Side-chain preferences of a minibinder against a PTS EIIA type-2 domain

A binder at this site had to cover exposed hydrocarbon and backbone while accommodating the polar and charged groups around them, which are costly to strip of water. The target was a PTS EIIA type-2 domain-containing protein, and a 63-residue minibinder met it with two helices. All structures and outcomes here were computed by a predictive model, and none was measured in the laboratory.

Target sequence: MQEINLEQVLDEEIMGVQLPGNSKEDTIHYLAKLLLDKGYIKEIDGFVKDIYYRESLGKTGIGNFIAIPHGQSESVITNGIAIGEFKNEIPWETLDEKPVRIVCLFCVKAGDGGENEHLRMLAALAGKLGNDEVVAQLLNAKNVSEMKKAFL

Starting binder sequence: QADEEELNLAKELITNLIRKIREENPDLSPAEIQRAINFLIRAMAIVLGGPLAVKFRAFAAKQ

The predicted pose of the binder on its target:
């Protein structure tokens, strides 16, 4: 089995701390813009449409202030995870019926093999996010370097 | 065929990650370990979706 190296996968240029926004739409668009600016996706509208399609299939708020929205899309050039910690609590459809502060937006190429890499990336990330101390570090991170270190 | 491969990968991942969570977090209580495991199961089920999520949860509940 091939293990994901989070240090290699996590890109600080598509991360943010203390981000503005008050809605699910705000957070998805903010993170999609980061992905666009760094070449992970080739356009926003199709990518966001594919995210909302996936959102319609089930809740992506997994609890503990965390959401893991997914965009598997023809718009994706490179697989990646945009991570934002938001200043405000964001309303979101969550399994614990609470809002989110941390959004991990997965962008995943359409086609063969994308599902497997997506699952490996999520498993590595979620393995860390289940630790309450890691979540506390994310909520208190002063910059993206501290945010990335919380996963390492 | 592709669905079965994805499910088998998820089963392999959860098994290995449960072991890793226990090994890497000796200072966490059993309750804290179980919460981390439950969180991982929920996250992976979200990614799998649909009928695969149902099968995955049934497998993971036995672990």
């Amino acid at each position: 089995m091939q293990e994901i190296n989070l240090e290699q996968v996590l890109d600080e240029e598509i991360m943010g701390v203390q981000l503005p926004g008050n809605s699910k739409e705000d957070t998805i668009h903010y993170l999609a813009k980061l992905l666009l600016d760094k070449g992970y996706i080739k356009e926003i509208d199709g990518f966001v449409k594919d995210i909302y399609y996936r959102e319609s299939l089930g809740k992506t708020g997994i609890g503990n202030f965390i959401a893991i929205p997914h965009g598997q899309s023809e718009s994706v050039i490179t697989n990646g995870i945009a991570i934002g910690e938001f200043k405000n609590e964001i309303p979101w459809e969550t399994l614990d019926e609470k809002p989110v502060r941390i959004v991990c937006l997965f962008c995943v190429k359409a086609g063969d093999g994308g599902e497997n890499e997506h699952l490996r990336m999520l498993a590595a990330l979620a393995g860390k996010l289940g630790n309450d101390e890691v979540v506390a570090q994310l909520l208190n991170a002063k910059n993206v370097s501290e945010m990335k270190k919380a996963f390492l | 065929q592709a669905d079965e491969e994805e499910l088998n990968l998820a089963k392999e991942l959860i098994t290995n990650l449960i072991r890793k969570i226990r090994e890497e977090n000796p200072d966490l209580s059993p309750a804290e370990i179980q919460r981390a495991i439950n969180f991982l199961i929920r996250a992976m089920a979200i990614v799998l979706g649909g009928p695969l999520a149902v099968k995955f949860r049934a497998f993971a509940a036995k672990q």

The starting design served as the current lead until a mutant outranked it. The first mutant combined L13→E and L17→D in helix 1, where L13 had rested against target M1, L119, R120 and A123, and L17 against A123. The pair seemed unfavorable to predicted binding and was set aside. The mutant could not be placed on the target with confidence, so its contacts were unknown. Bringing two carboxylates onto a largely nonpolar surface was probably costly.

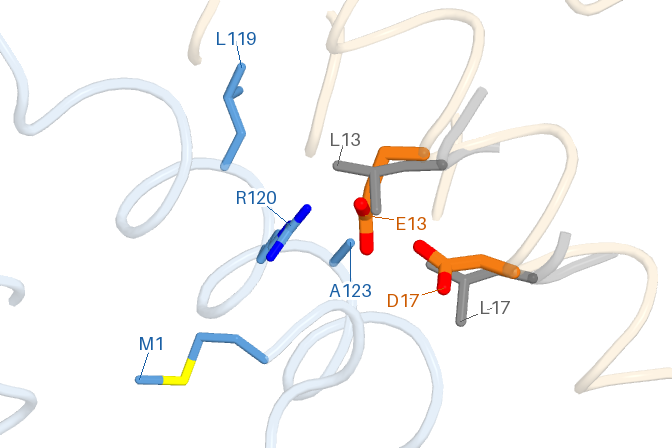
Binder mutations L13→E and L17→D beside target M1, L119, R120 and A123, with old side chains gray, new ones orange and target residues blue. These views use one predicted model apiece and draw its polar contacts as dashes; only those that persist from model to model count as bonds in the text.

In helix 2, A36→R replaced a small side chain that lay against target G130. As a result, predicted affinity rose greatly, and this mutant became the current lead. The arginine retained the G130 contact and reached target N131, touching it and forming a hydrogen bond that plausibly contributed to the gain. Elsewhere, a backbone hydrogen bond to target R54 passed from binder V47 to I46.

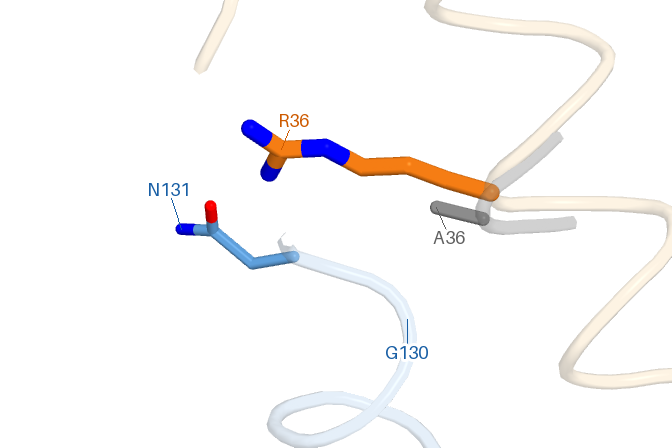
Binder mutation A36→R beside target G130 and N131.

E6→S and L9→Y altered a glutamate close to the like-charged target E115 and a leucine touching target M1, N116, L119 and R120. The affinity prediction came out essentially flat, and neither mutation was kept. Y9 had the same partners as the leucine, while S6 only grazed the target. Binder L13 lost target R120 and binder L17 lost target A123, which may have offset any relief of repulsion.

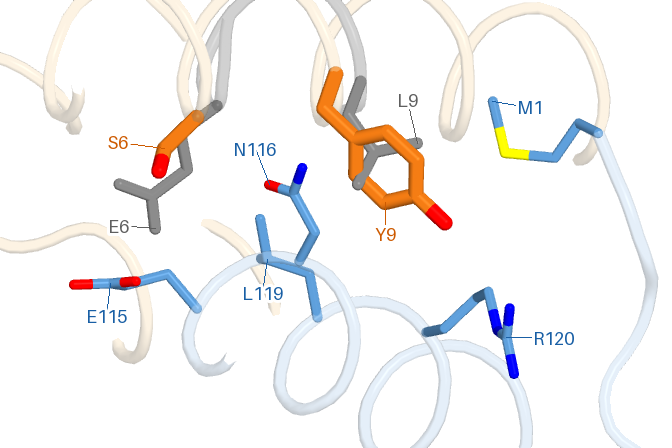
Binder mutations E6→S and L9→Y beside target M1, E115, N116, L119 and R120.

F39→L and L40→F exchanged neighboring side chains in helix 2. F39 had covered target I62, I66, A126, L129 and G130, and L40 had touched A126. In the current lead the exchange appeared inconsequential for predicted binding, and it was not retained. L39 reached only I62, I66 and L129, whereas F40 met target A123 and A126. With other contacts also shifting, gains and losses may have balanced.

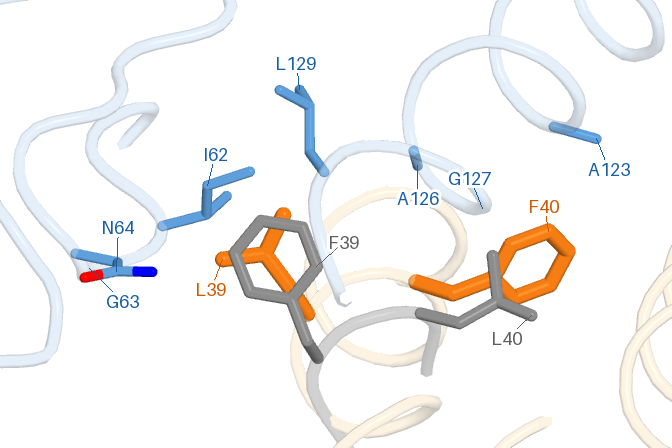
Binder mutations F39→L and L40→F beside target I62, A123, A126 and L129.

R42→K and M44→I changed residues that touched target L95 and target L119 and A123, respectively. Together they brought a gain in predicted affinity, and both entered the current lead. K42 stayed against L95, I44 made only glancing contact with target L119 and L122, and binder L13 lost target R120. These contacts did not explain the gain, and neither mutation could be credited alone.

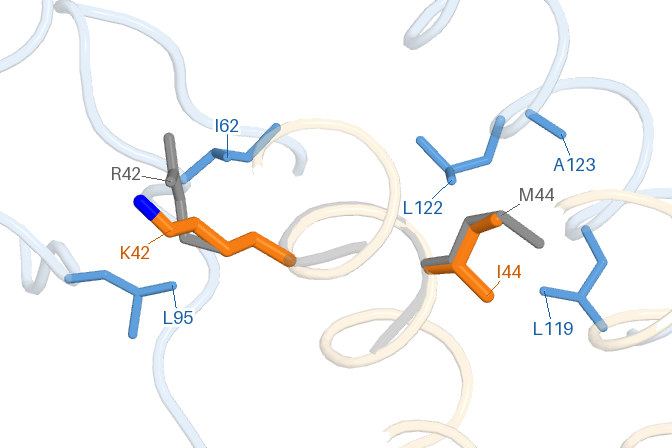
Binder mutations R42→K and M44→I beside target L95, L119, L122 and A123.

R36→Q put a neutral amide in place of the arginine that touched target G130 and hydrogen-bonded to N131. Predicted affinity went down, so the arginine stayed. Glutamine still touched both target residues but lacked the hydrogen bond, suggesting that the bond, the positive charge or both mattered beyond simple contact.

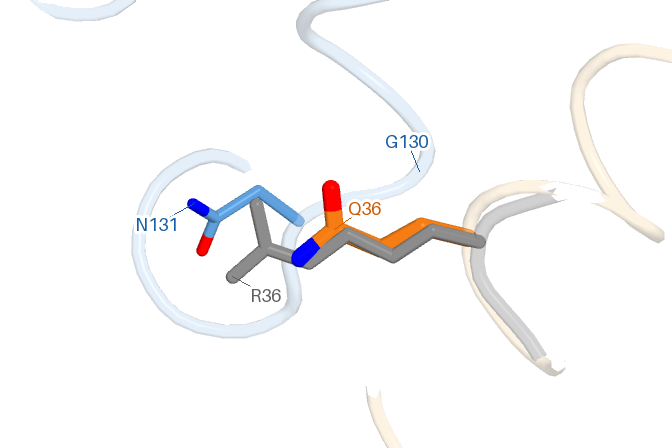
Binder mutation R36→Q beside target G130 and N131.

Also in helix 2, E32→M changed a residue without a stable target partner, and A43→R enlarged one seated against target L122. The combination seemed strongly unfavorable to modelled binding and was dropped. M32 likewise found no lasting partner. R43 hydrogen-bonded to the backbone of target G58 and K59, but binder R36 lost its hold on target G130 and N131. Accommodating a long, charged side chain may have displaced the helix.

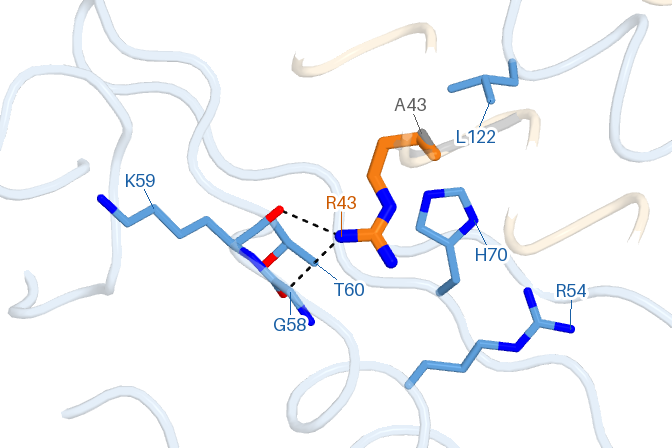
Binder mutation A43→R, with the old binder laid onto the new pose, beside target G58, K59 and L122.

K20→L and R36→E replaced a lysine salt-bridged to target E3 and the arginine at target G130 and N131. In consequence, much predicted affinity was lost, and the current lead stood. L20 scarcely reached E3, while E36 preserved both contacts and a hydrogen bond to N131. The missing salt bridge could have been responsible, as could a new negative charge in the vicinity of target D132.

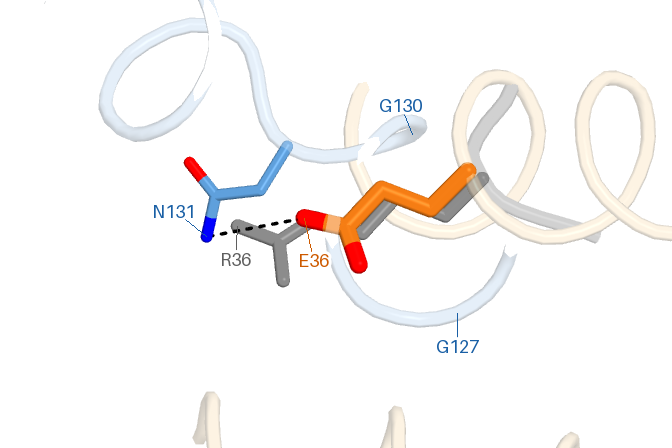
Binder mutation R36→E beside target G127, G130 and N131.

E6→D shortened the acidic residue near target E115 and L119, while F39→E replaced the ring spanning target I62, I66, A126, L129 and G130. The affinity prediction fell sharply, and the mutant was discarded. No reliable bound arrangement emerged. Because leucine had been tolerated at binder position 39, albeit alongside F40, a charge in this hydrophobic patch was the likelier cause.

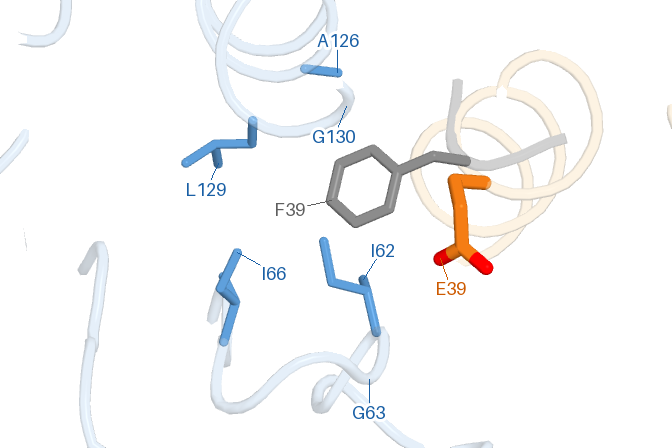
Binder mutation F39→E beside target I62, I66, A126, L129 and G130.

L13→I and L40→E changed one leucine touching target M1, L119 and A123 and another touching target A126. The pair appeared to weaken predicted binding and was not carried forward. I13 exchanged A123 for target R120, and binder L17 also lost A123. E40 remained on A126 and hydrogen-bonded to the backbone of target G127, perhaps too little to repay the altered packing and the partial desolvation of a carboxylate.

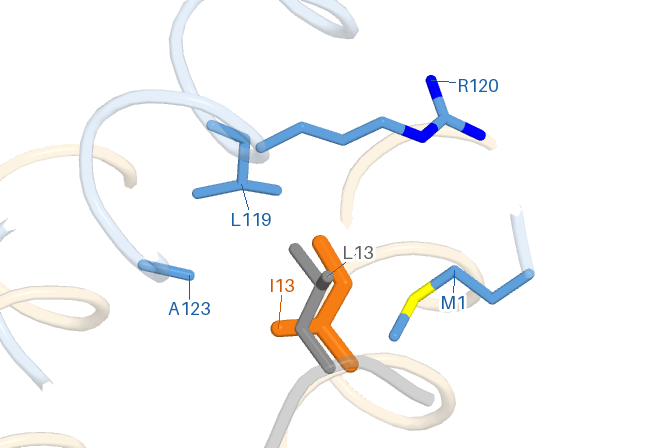
Binder mutation L13→I beside target M1, L119, R120 and A123.

L13→R replaced the same leucine at target M1, L119 and A123, and V47→M lengthened a residue resting on target H118, L119 and L122. The result was a large loss of predicted affinity, and neither was kept. R13 hydrogen-bonded to the backbone of target Q2 but lay against the like-charged R120. M47 reached target H70 and F106 while leaving L119, and binder L9 lost target L119 and R120. Repulsion and poorer coverage of L119 probably both contributed.

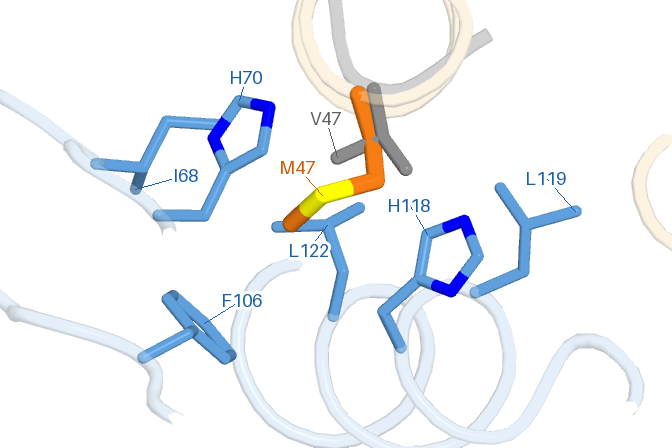
Binder mutation V47→M beside target H70, F106, H118, L119 and L122.

A43→L enlarged the alanine on target L122, while I46→V trimmed a side chain lying against target T60, I62 and I68. Computed affinity dropped steeply, leaving the current lead unchanged. V46 kept the same partners, and L43 added target I62, I68 and A126. However, binder F39 lost target I66 and A126, and binder R36 lost target G130. As with arginine, bulk at position 43 seemed to disturb the rest of helix 2, although neither substitution was tested alone.

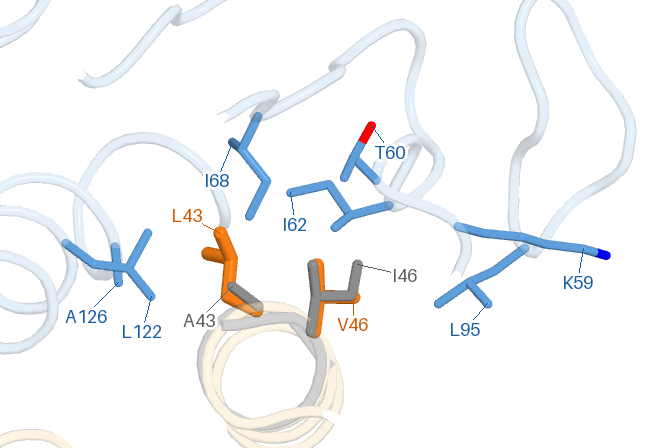
Binder mutations A43→L and I46→V beside target T60, I62, I68, L122 and A126.

R36→T introduced a short, branched residue where arginine had engaged target G130 and N131. In the current lead it seemed highly unfavorable to predicted binding, and arginine was retained. Threonine touched G130 and hydrogen-bonded to its backbone but no longer reached N131. Shorter reach, loss of charge and a weaker preference for helices could each have played a part.

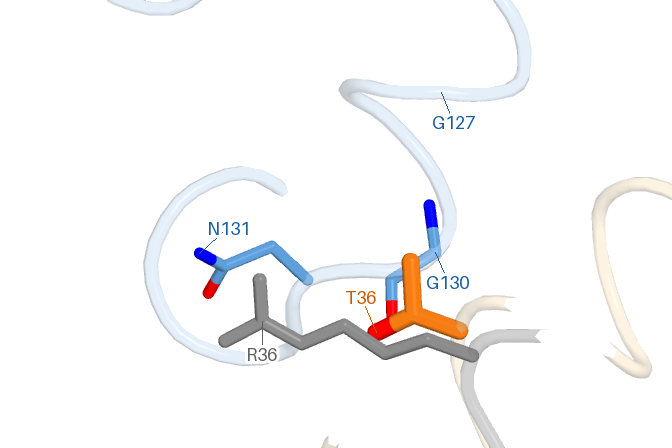
Binder mutation R36→T beside target G127, G130 and N131.

In helix 1, L9→I reshaped the side chain against target N116, L119 and R120, and A10→M extended one that only brushed L119. Predicted affinity was lost as a result, and both were set aside. M10 settled against L119, but I9 gave up R120. Binder A43 also lost target L122, and binder V47 lost target H118 and L119, suggesting that the reshaped helix 1 had eased helix 2 away from the surface.

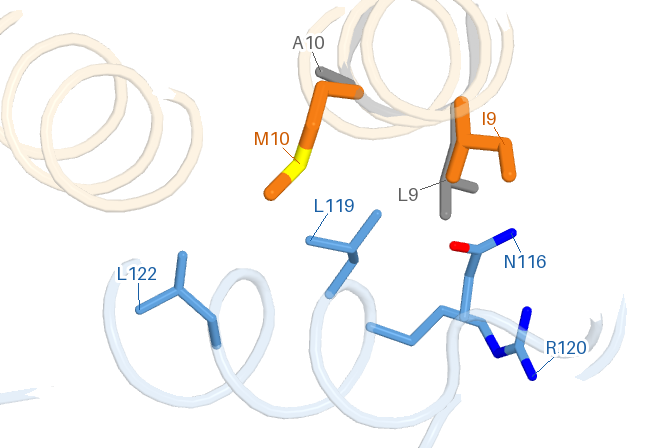
Binder mutations L9→I and A10→M beside target N116, L119, R120 and L122.

E6→R reversed the charge of the residue near target E115 and L119, and L40→G removed the side chain touching target A126. The affinity prediction went up, and this mutant became the current lead. R6 formed a salt bridge with E115, G40 hardly touched A126, and binder L17 moved from target A123 to G127. Turning repulsion into attraction was the most plausible explanation, though the glycine's share could not be separated.

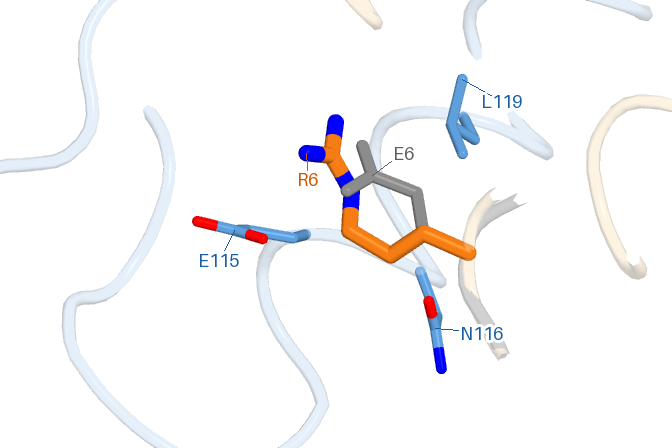
Binder mutation E6→R beside target E115, N116 and L119.

E5→W placed a large aromatic residue in helix 1 where glutamate had only skimmed target N116. It seemed to make little difference to predicted binding and was not adopted. The tryptophan made no persistent contact with the target, presumably because the position lay at the margin of the interface.

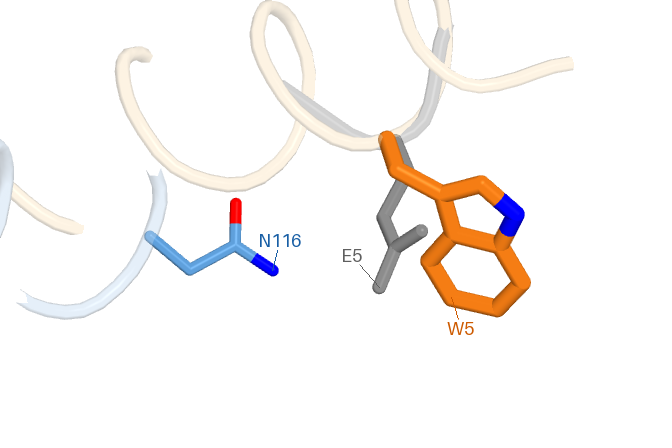
Binder mutation E5→W beside target N116.

The best design overall therefore carried E6→R, A36→R, L40→G, R42→K and M44→I. It ranked far above the starting design, and its interface was predicted with confidence.

Final binder sequence: QADEERLNLAKELITNLIRKIREENPDLSPAEIQRRINFGIKAIAIVLGGPLAVKFRAFAAKQ

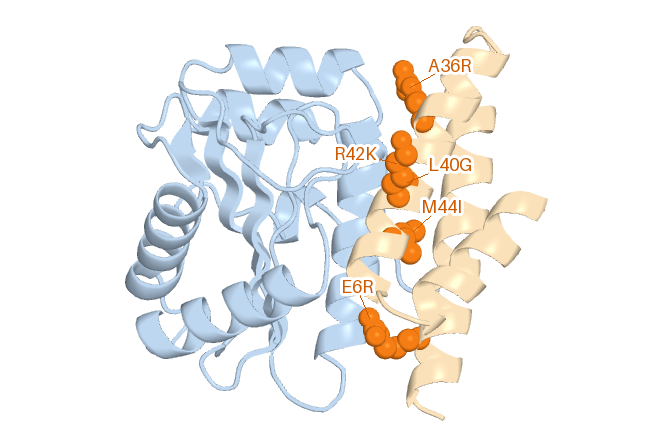
The whole final complex, with the target pale blue, the binder pale orange and the side chains that differ from the start as orange spheres.

Taken together, the predictions favored a nonpolar center with complementary polar residues at its edges. On helix 1, binder L9 and L13 covered the surface around target L119, with L17 lying farther along the same target helix. On helix 2, the preferred arrangement was a sizeable hydrophobic residue at 39, a small alanine at 43, and aliphatic residues at 46 and 47. At the edges, arginine at binder position 36, reaching target N131, had the clearest support, since it outranked alanine, glutamine and threonine in single mutations. Arginine at 6, opposite target E115, was favored jointly with G40, and K42 jointly with I44.

The predictions disfavored charged residues at binder positions 13, 17 and 39, acids at 36 and 40, bulk at 43, and loss of the K20 salt bridge to target E3, although each of these inferences rested on paired mutations. They also tended to disfavor larger side chains whose new contacts came at the expense of those already holding the helices against the target.